Side-chain choices in a minibinder against ADP-ribose pyrophosphatase YjhB

The target was ADP-ribose pyrophosphatase YjhB, a NUDIX family protein from Terriglobia.

Target sequence: MTREYPAAPLVGVGAVVLDGDRVLLIRRGQEPMKGQWSIPGGALEVGETLLEGVRREVLEETGLDIEPVALIEVLDRIARDADGRVQYHYVLVDYLCRVTGGDLHCATDATEARWASREELEGVAAFTVAVIEKAMALHAAPSASIPPAVPSNQGN

Starting binder sequence: MSDEARQALLARIAVMARALVAEIPDITPEETDRLVRQIIRALDRQIRLKDAAGEPPMTHEEAVDIMEFFVFAFQMYYKGLRKERRARGEQ

Every structure and binding effect described here was computed, not measured.

The first design carried R82->K, in the binder's third helix, where arginine lay against target D109 and formed a salt bridge with it. The mutation was predicted to diminish binding. Lysine hardly reached D109, suggesting that charge alone could not replace the longer arginine side chain.

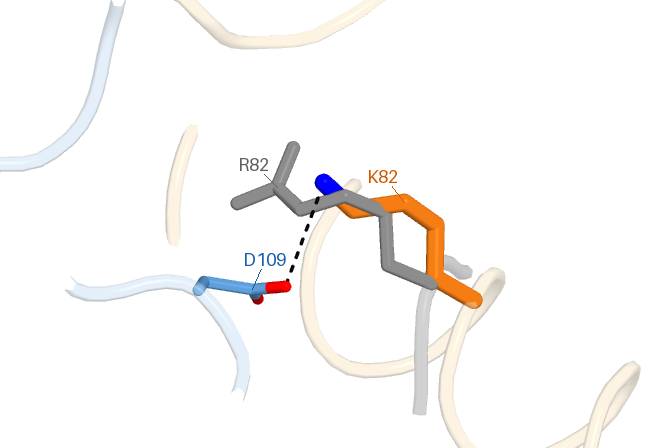
R82->K beside target D109, with the old side chain gray, the new one orange and target residues blue. Here and below, any dashes link polar atoms that lie close in one sampled model; the text follows the consensus of the predictions, so the two can differ.

E68->M replaced a third-helix glutamate that touched target A125 and F127 and hydrogen-bonded to the backbone of A126. Predicted binding diminished. Methionine kept only the F127 contact, and its inability to make that hydrogen bond may have been the cost.

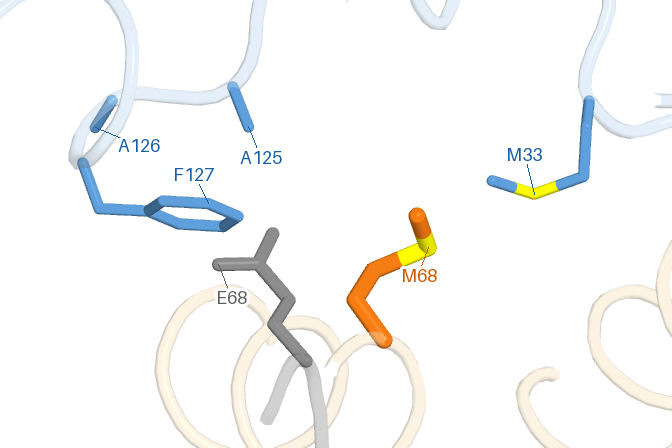
E68->M with target A125, A126 and F127.

F69->V/A73->W altered neighboring turns of the same helix, where F69 rested on target R77, I78, A79 and Y90, and A73 on target Y88. The pair was predicted to diminish binding sharply. No reliable bound arrangement emerged, and neither mutation could be blamed individually.

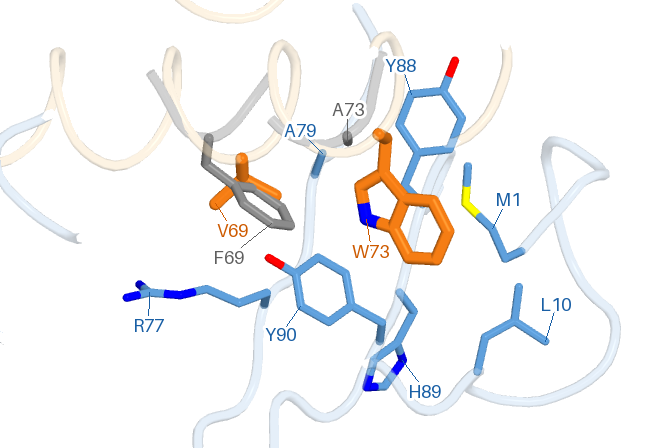
F69->V/A73->W with target R77, A79, Y88 and Y90.

In the second helix, A42->R replaced an alanine that sat against target D81. Modelled binding was greatly diminished, and the binder could not be placed with confidence. Despite the nearby negative charge, there may have been too little room for arginine.

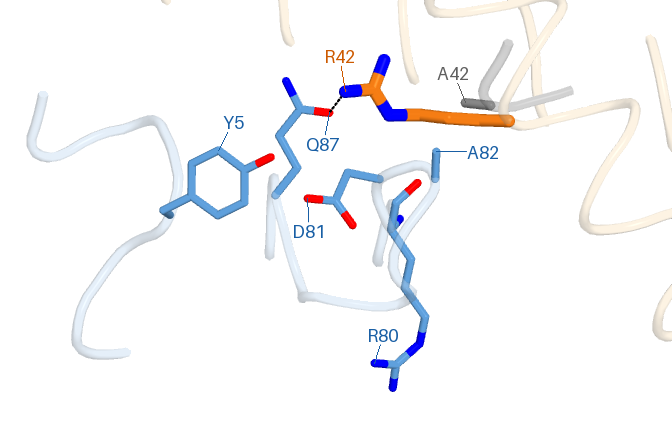
A42->R near target R80, D81 and A82.

A73->I put a branched side chain where alanine met target Y88. This was predicted to diminish binding severely. Isoleucine touched both Y88 and Y90, but the binder lost contacts with target M33, D81 and G84, so the extra bulk may have shifted its seating.

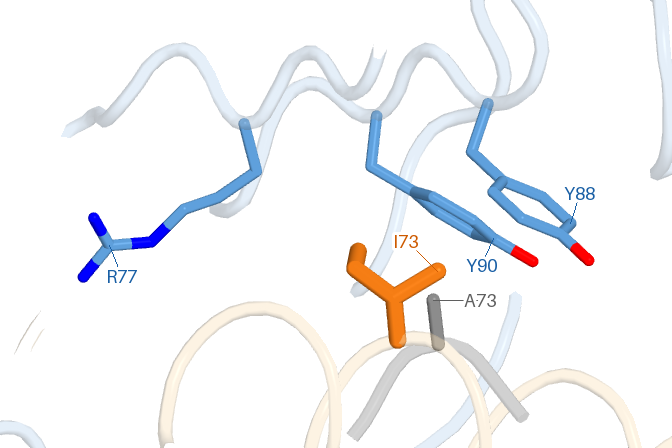
A73->I facing target Y88 and Y90.

E23->W changed a first-helix glutamate that lay along target M33 and K34 and hydrogen-bonded to the K34 backbone. The prediction was for diminished binding. Tryptophan spread over the target loop from G29 to K34 and bonded to the M33 backbone, while third-helix contacts with target M1 and Y88 were lost. Covering this loop apparently came at a price elsewhere.

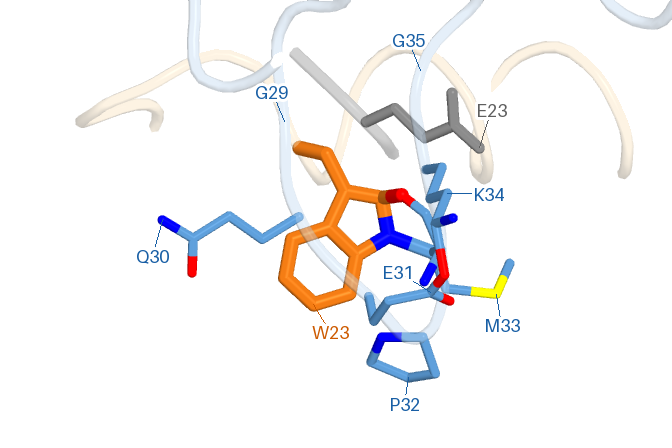
E23->W along target residues G29 to G35.

F74->L exchanged a third-helix phenylalanine that leaned on target Y88. It was predicted to boost binding, and this design replaced the starting sequence as the incumbent. Leucine only grazed Y88, and the hydrogen bond from binder Q38 to target Q87 disappeared, so the contacts did not explain the gain.

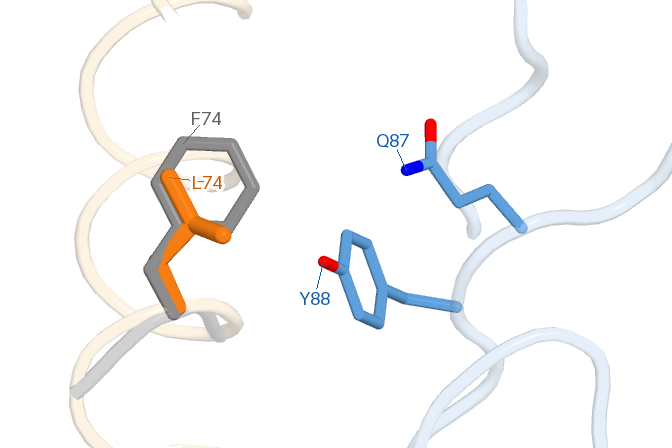
F74->L beside target Q87 and Y88.

On that background, R45->T/E68->L replaced a second-helix arginine lying across target A82, D83 and G84, along with the glutamate touching target A125 and bonded to A126. Together they greatly diminished predicted binding. T45 touched only A82, hydrogen-bonding to its backbone, while L68 met target F127 and binder F72 lost it. Reduced loop coverage or the missing A126 bond could have contributed.

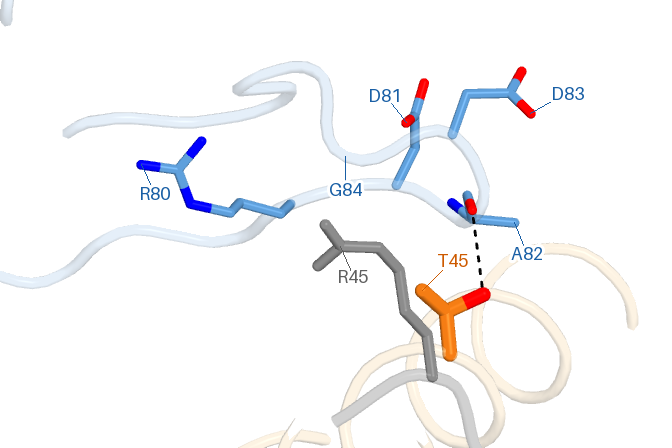
R45->T beside target residues R80 to G84.

F69->A removed the ring that, in the incumbent, contacted target R77, I78, A79, Y88 and Y90. Predicted binding was about unchanged, and the incumbent stayed. Alanine reached only R77. Binder E23 and P25 gained contacts with target Q36 and G35, respectively, which may have offset the loss.

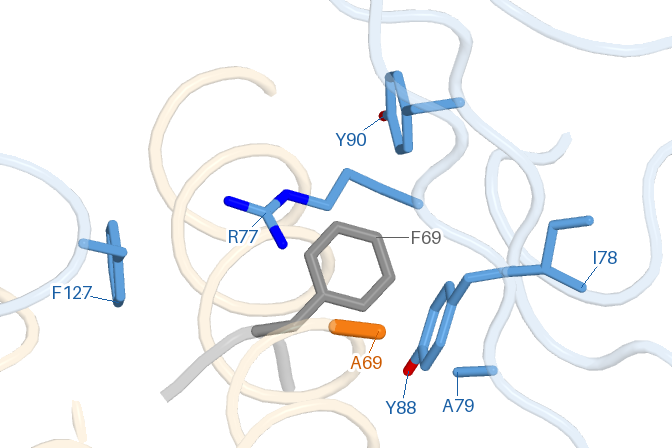
F69->A with target R77, I78, A79, Y88 and Y90.

A73->N introduced an amide where alanine touched target Y88. It was predicted to diminish binding substantially and yielded no dependable model of the complex. Together with the isoleucine and tryptophan designs, this suggested a space too tight for larger residues, whether polar or hydrophobic.

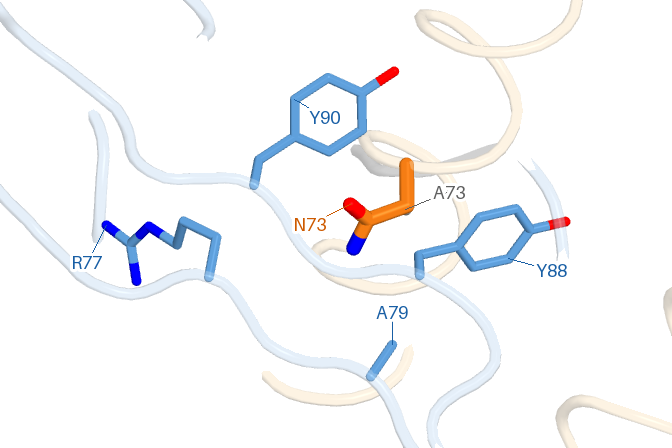
A73->N near target Y88 and Y90.

E68->D/F70->Y shortened the acid bonded to target A126 and added a hydroxyl to a third-helix ring resting on target A79 and Y88. Computed binding held roughly level, so neither mutation was kept. Y70 retained those contacts and hydrogen-bonded to target Q87, whereas D68 traded A125 and A126 for F127. A gain and a loss may have cancelled, or both may have been small.

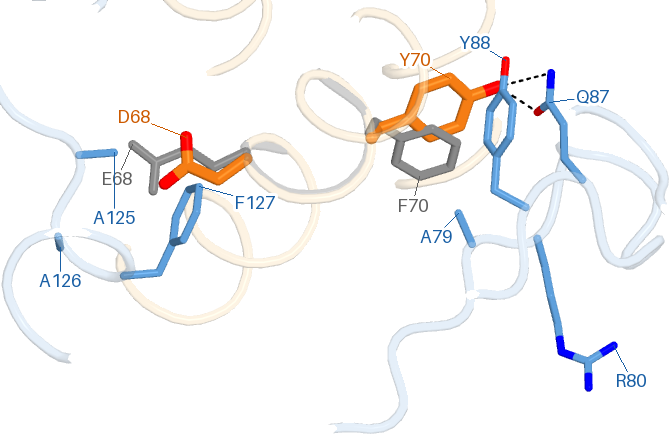
E68->D/F70->Y with target A79, Q87, Y88, A126 and F127.

Farther along the third helix, Y77->Q replaced a tyrosine lying against target E4. Little change in binding was predicted, and the incumbent remained. Glutamine merely brushed target T2, R3 and E4, implying that the aromatic ring had offered little net benefit.

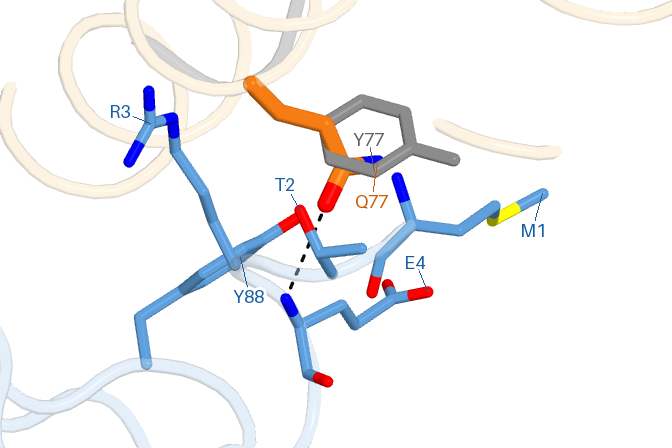
Y77->Q near target T2, R3 and E4.

F69->L put an aliphatic side chain in place of the ring spanning target R77 to A79, Y88 and Y90. Predicted binding diminished steeply. Leucine lost both tyrosines, and binder D65 lost its salt bridge to target R77. Alanine had been tolerated despite those same losses, however, so they did not by themselves explain the result.

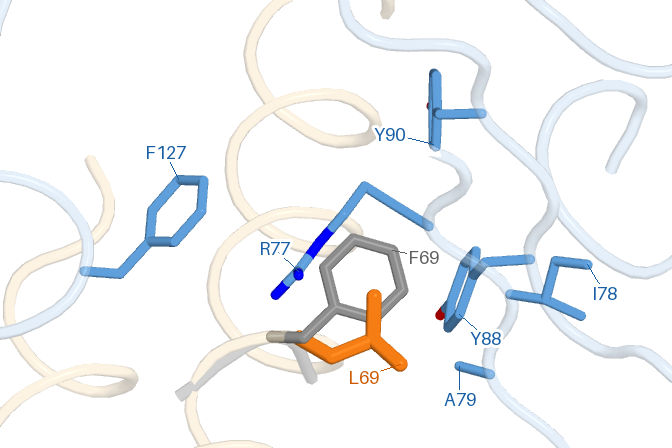
F69->L with target R77, I78, A79, Y88 and Y90.

E68->V substituted a short, branched residue for the glutamate that met target A125 and the A126 backbone. Binding was predicted to diminish greatly, with no trustworthy placement of the binder. Valine's side chain cannot hydrogen-bond and is poorly suited to helices, and either property may have mattered.

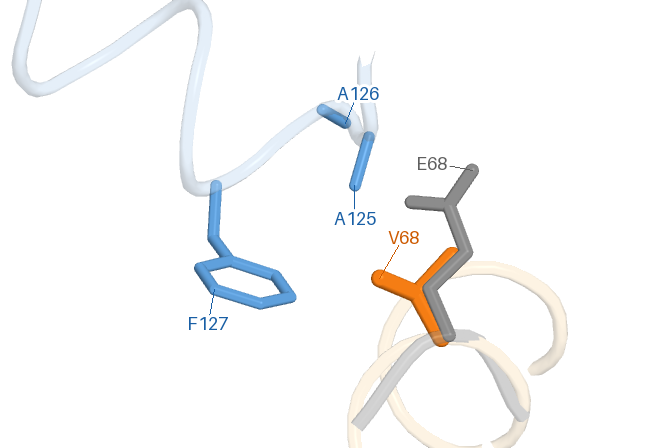
E68->V, overlaid on the earlier design's pose, with target A125, A126 and F127.

Y77->L swapped the tyrosine on target E4 for leucine. This boosted predicted binding, and L77 joined L74 in the incumbent. Leucine still touched E4, so the contacts offered no clear explanation. It may have favored the helix more than tyrosine while preserving packing that glutamine had loosened.

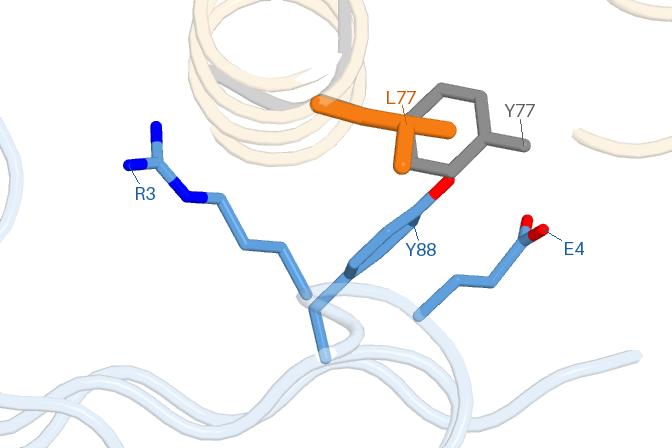
Y77->L with target R3, E4 and Y88.

I24->V/L35->R changed a loop residue and a second-helix residue, neither of which consistently touched the target. The pair was predicted to boost binding, and both entered the incumbent. V24 still made no steady contact, while R35 formed a salt bridge with target E4 and a hydrogen bond with target Y88. These polar links were a plausible explanation, although neither mutation was tested alone.

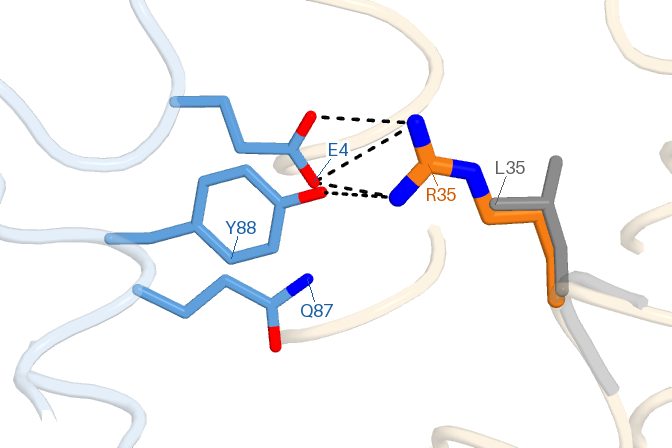
L35->R with target E4, Q87 and Y88.

A42->R/F69->Q replaced the alanine against target D81 and the ring over target R77 to A79, Y88 and Y90. Modelled binding was heavily diminished, and the incumbent stood. R42 touched D81 but also pressed close to positively charged target R80. Q69 touched R77 and bonded to the I78 backbone, leaving A79 and both tyrosines. Charge repulsion may have contributed, consistent with the poor result for A42->R alone.

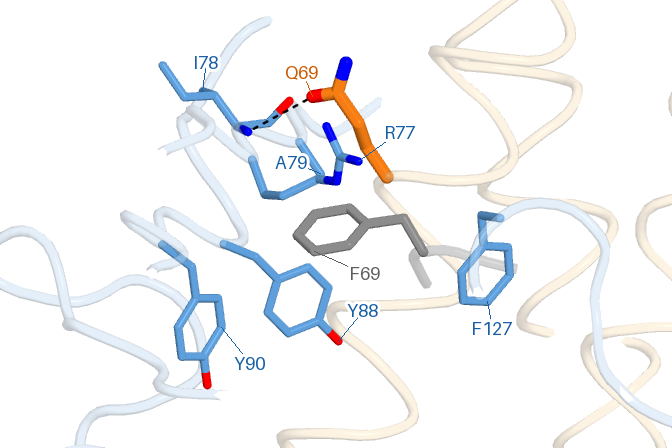
F69->Q with target R77, I78, A79, Y88 and Y90.

The best design overall carried I24->V/L35->R/F74->L/Y77->L. Together these mutations were predicted to boost binding greatly over the start, and the interface was modelled with confidence.

Final binder sequence: MSDEARQALLARIAVMARALVAEVPDITPEETDRRVRQIIRALDRQIRLKDAAGEPPMTHEEAVDIMEFFVFALQMLYKGLRKERRARGEQ

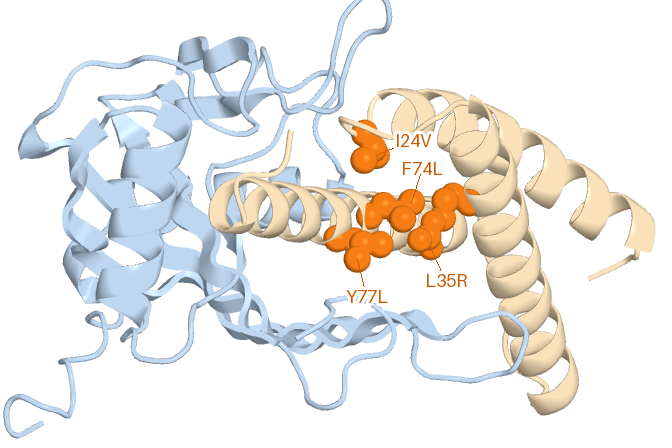
The final complex, with the target pale blue, the binder pale orange and the side chains that differ from the start as orange spheres.

Against this target, the predictions favored a binder whose third helix carried most of the interface. Binder F69, F70, F72 and M76 covered a surface including target A79, Y88, Y90, L92 and F127. Around it, binder D65 paired with target R77, binder K79 with target E57 and E61, and binder K83 with target E45, although these charged positions were never varied.

Among the binder positions tested, the predictions favored small alanines at 42 and 73, glutamate at 68 to reach the target's A126 backbone, and arginine at 82 to reach target D109. They preferred leucine to the original aromatics at 74 and 77, and favored arginine at 35, facing target E4 and Y88, in combination with valine at 24. Phenylalanine remained a sound choice at 69, where alanine was tolerated but leucine was not. The changes they disfavored included added bulk at 42 or 73, hydrophobic residues at 68, tryptophan at 23 and lysine at 82.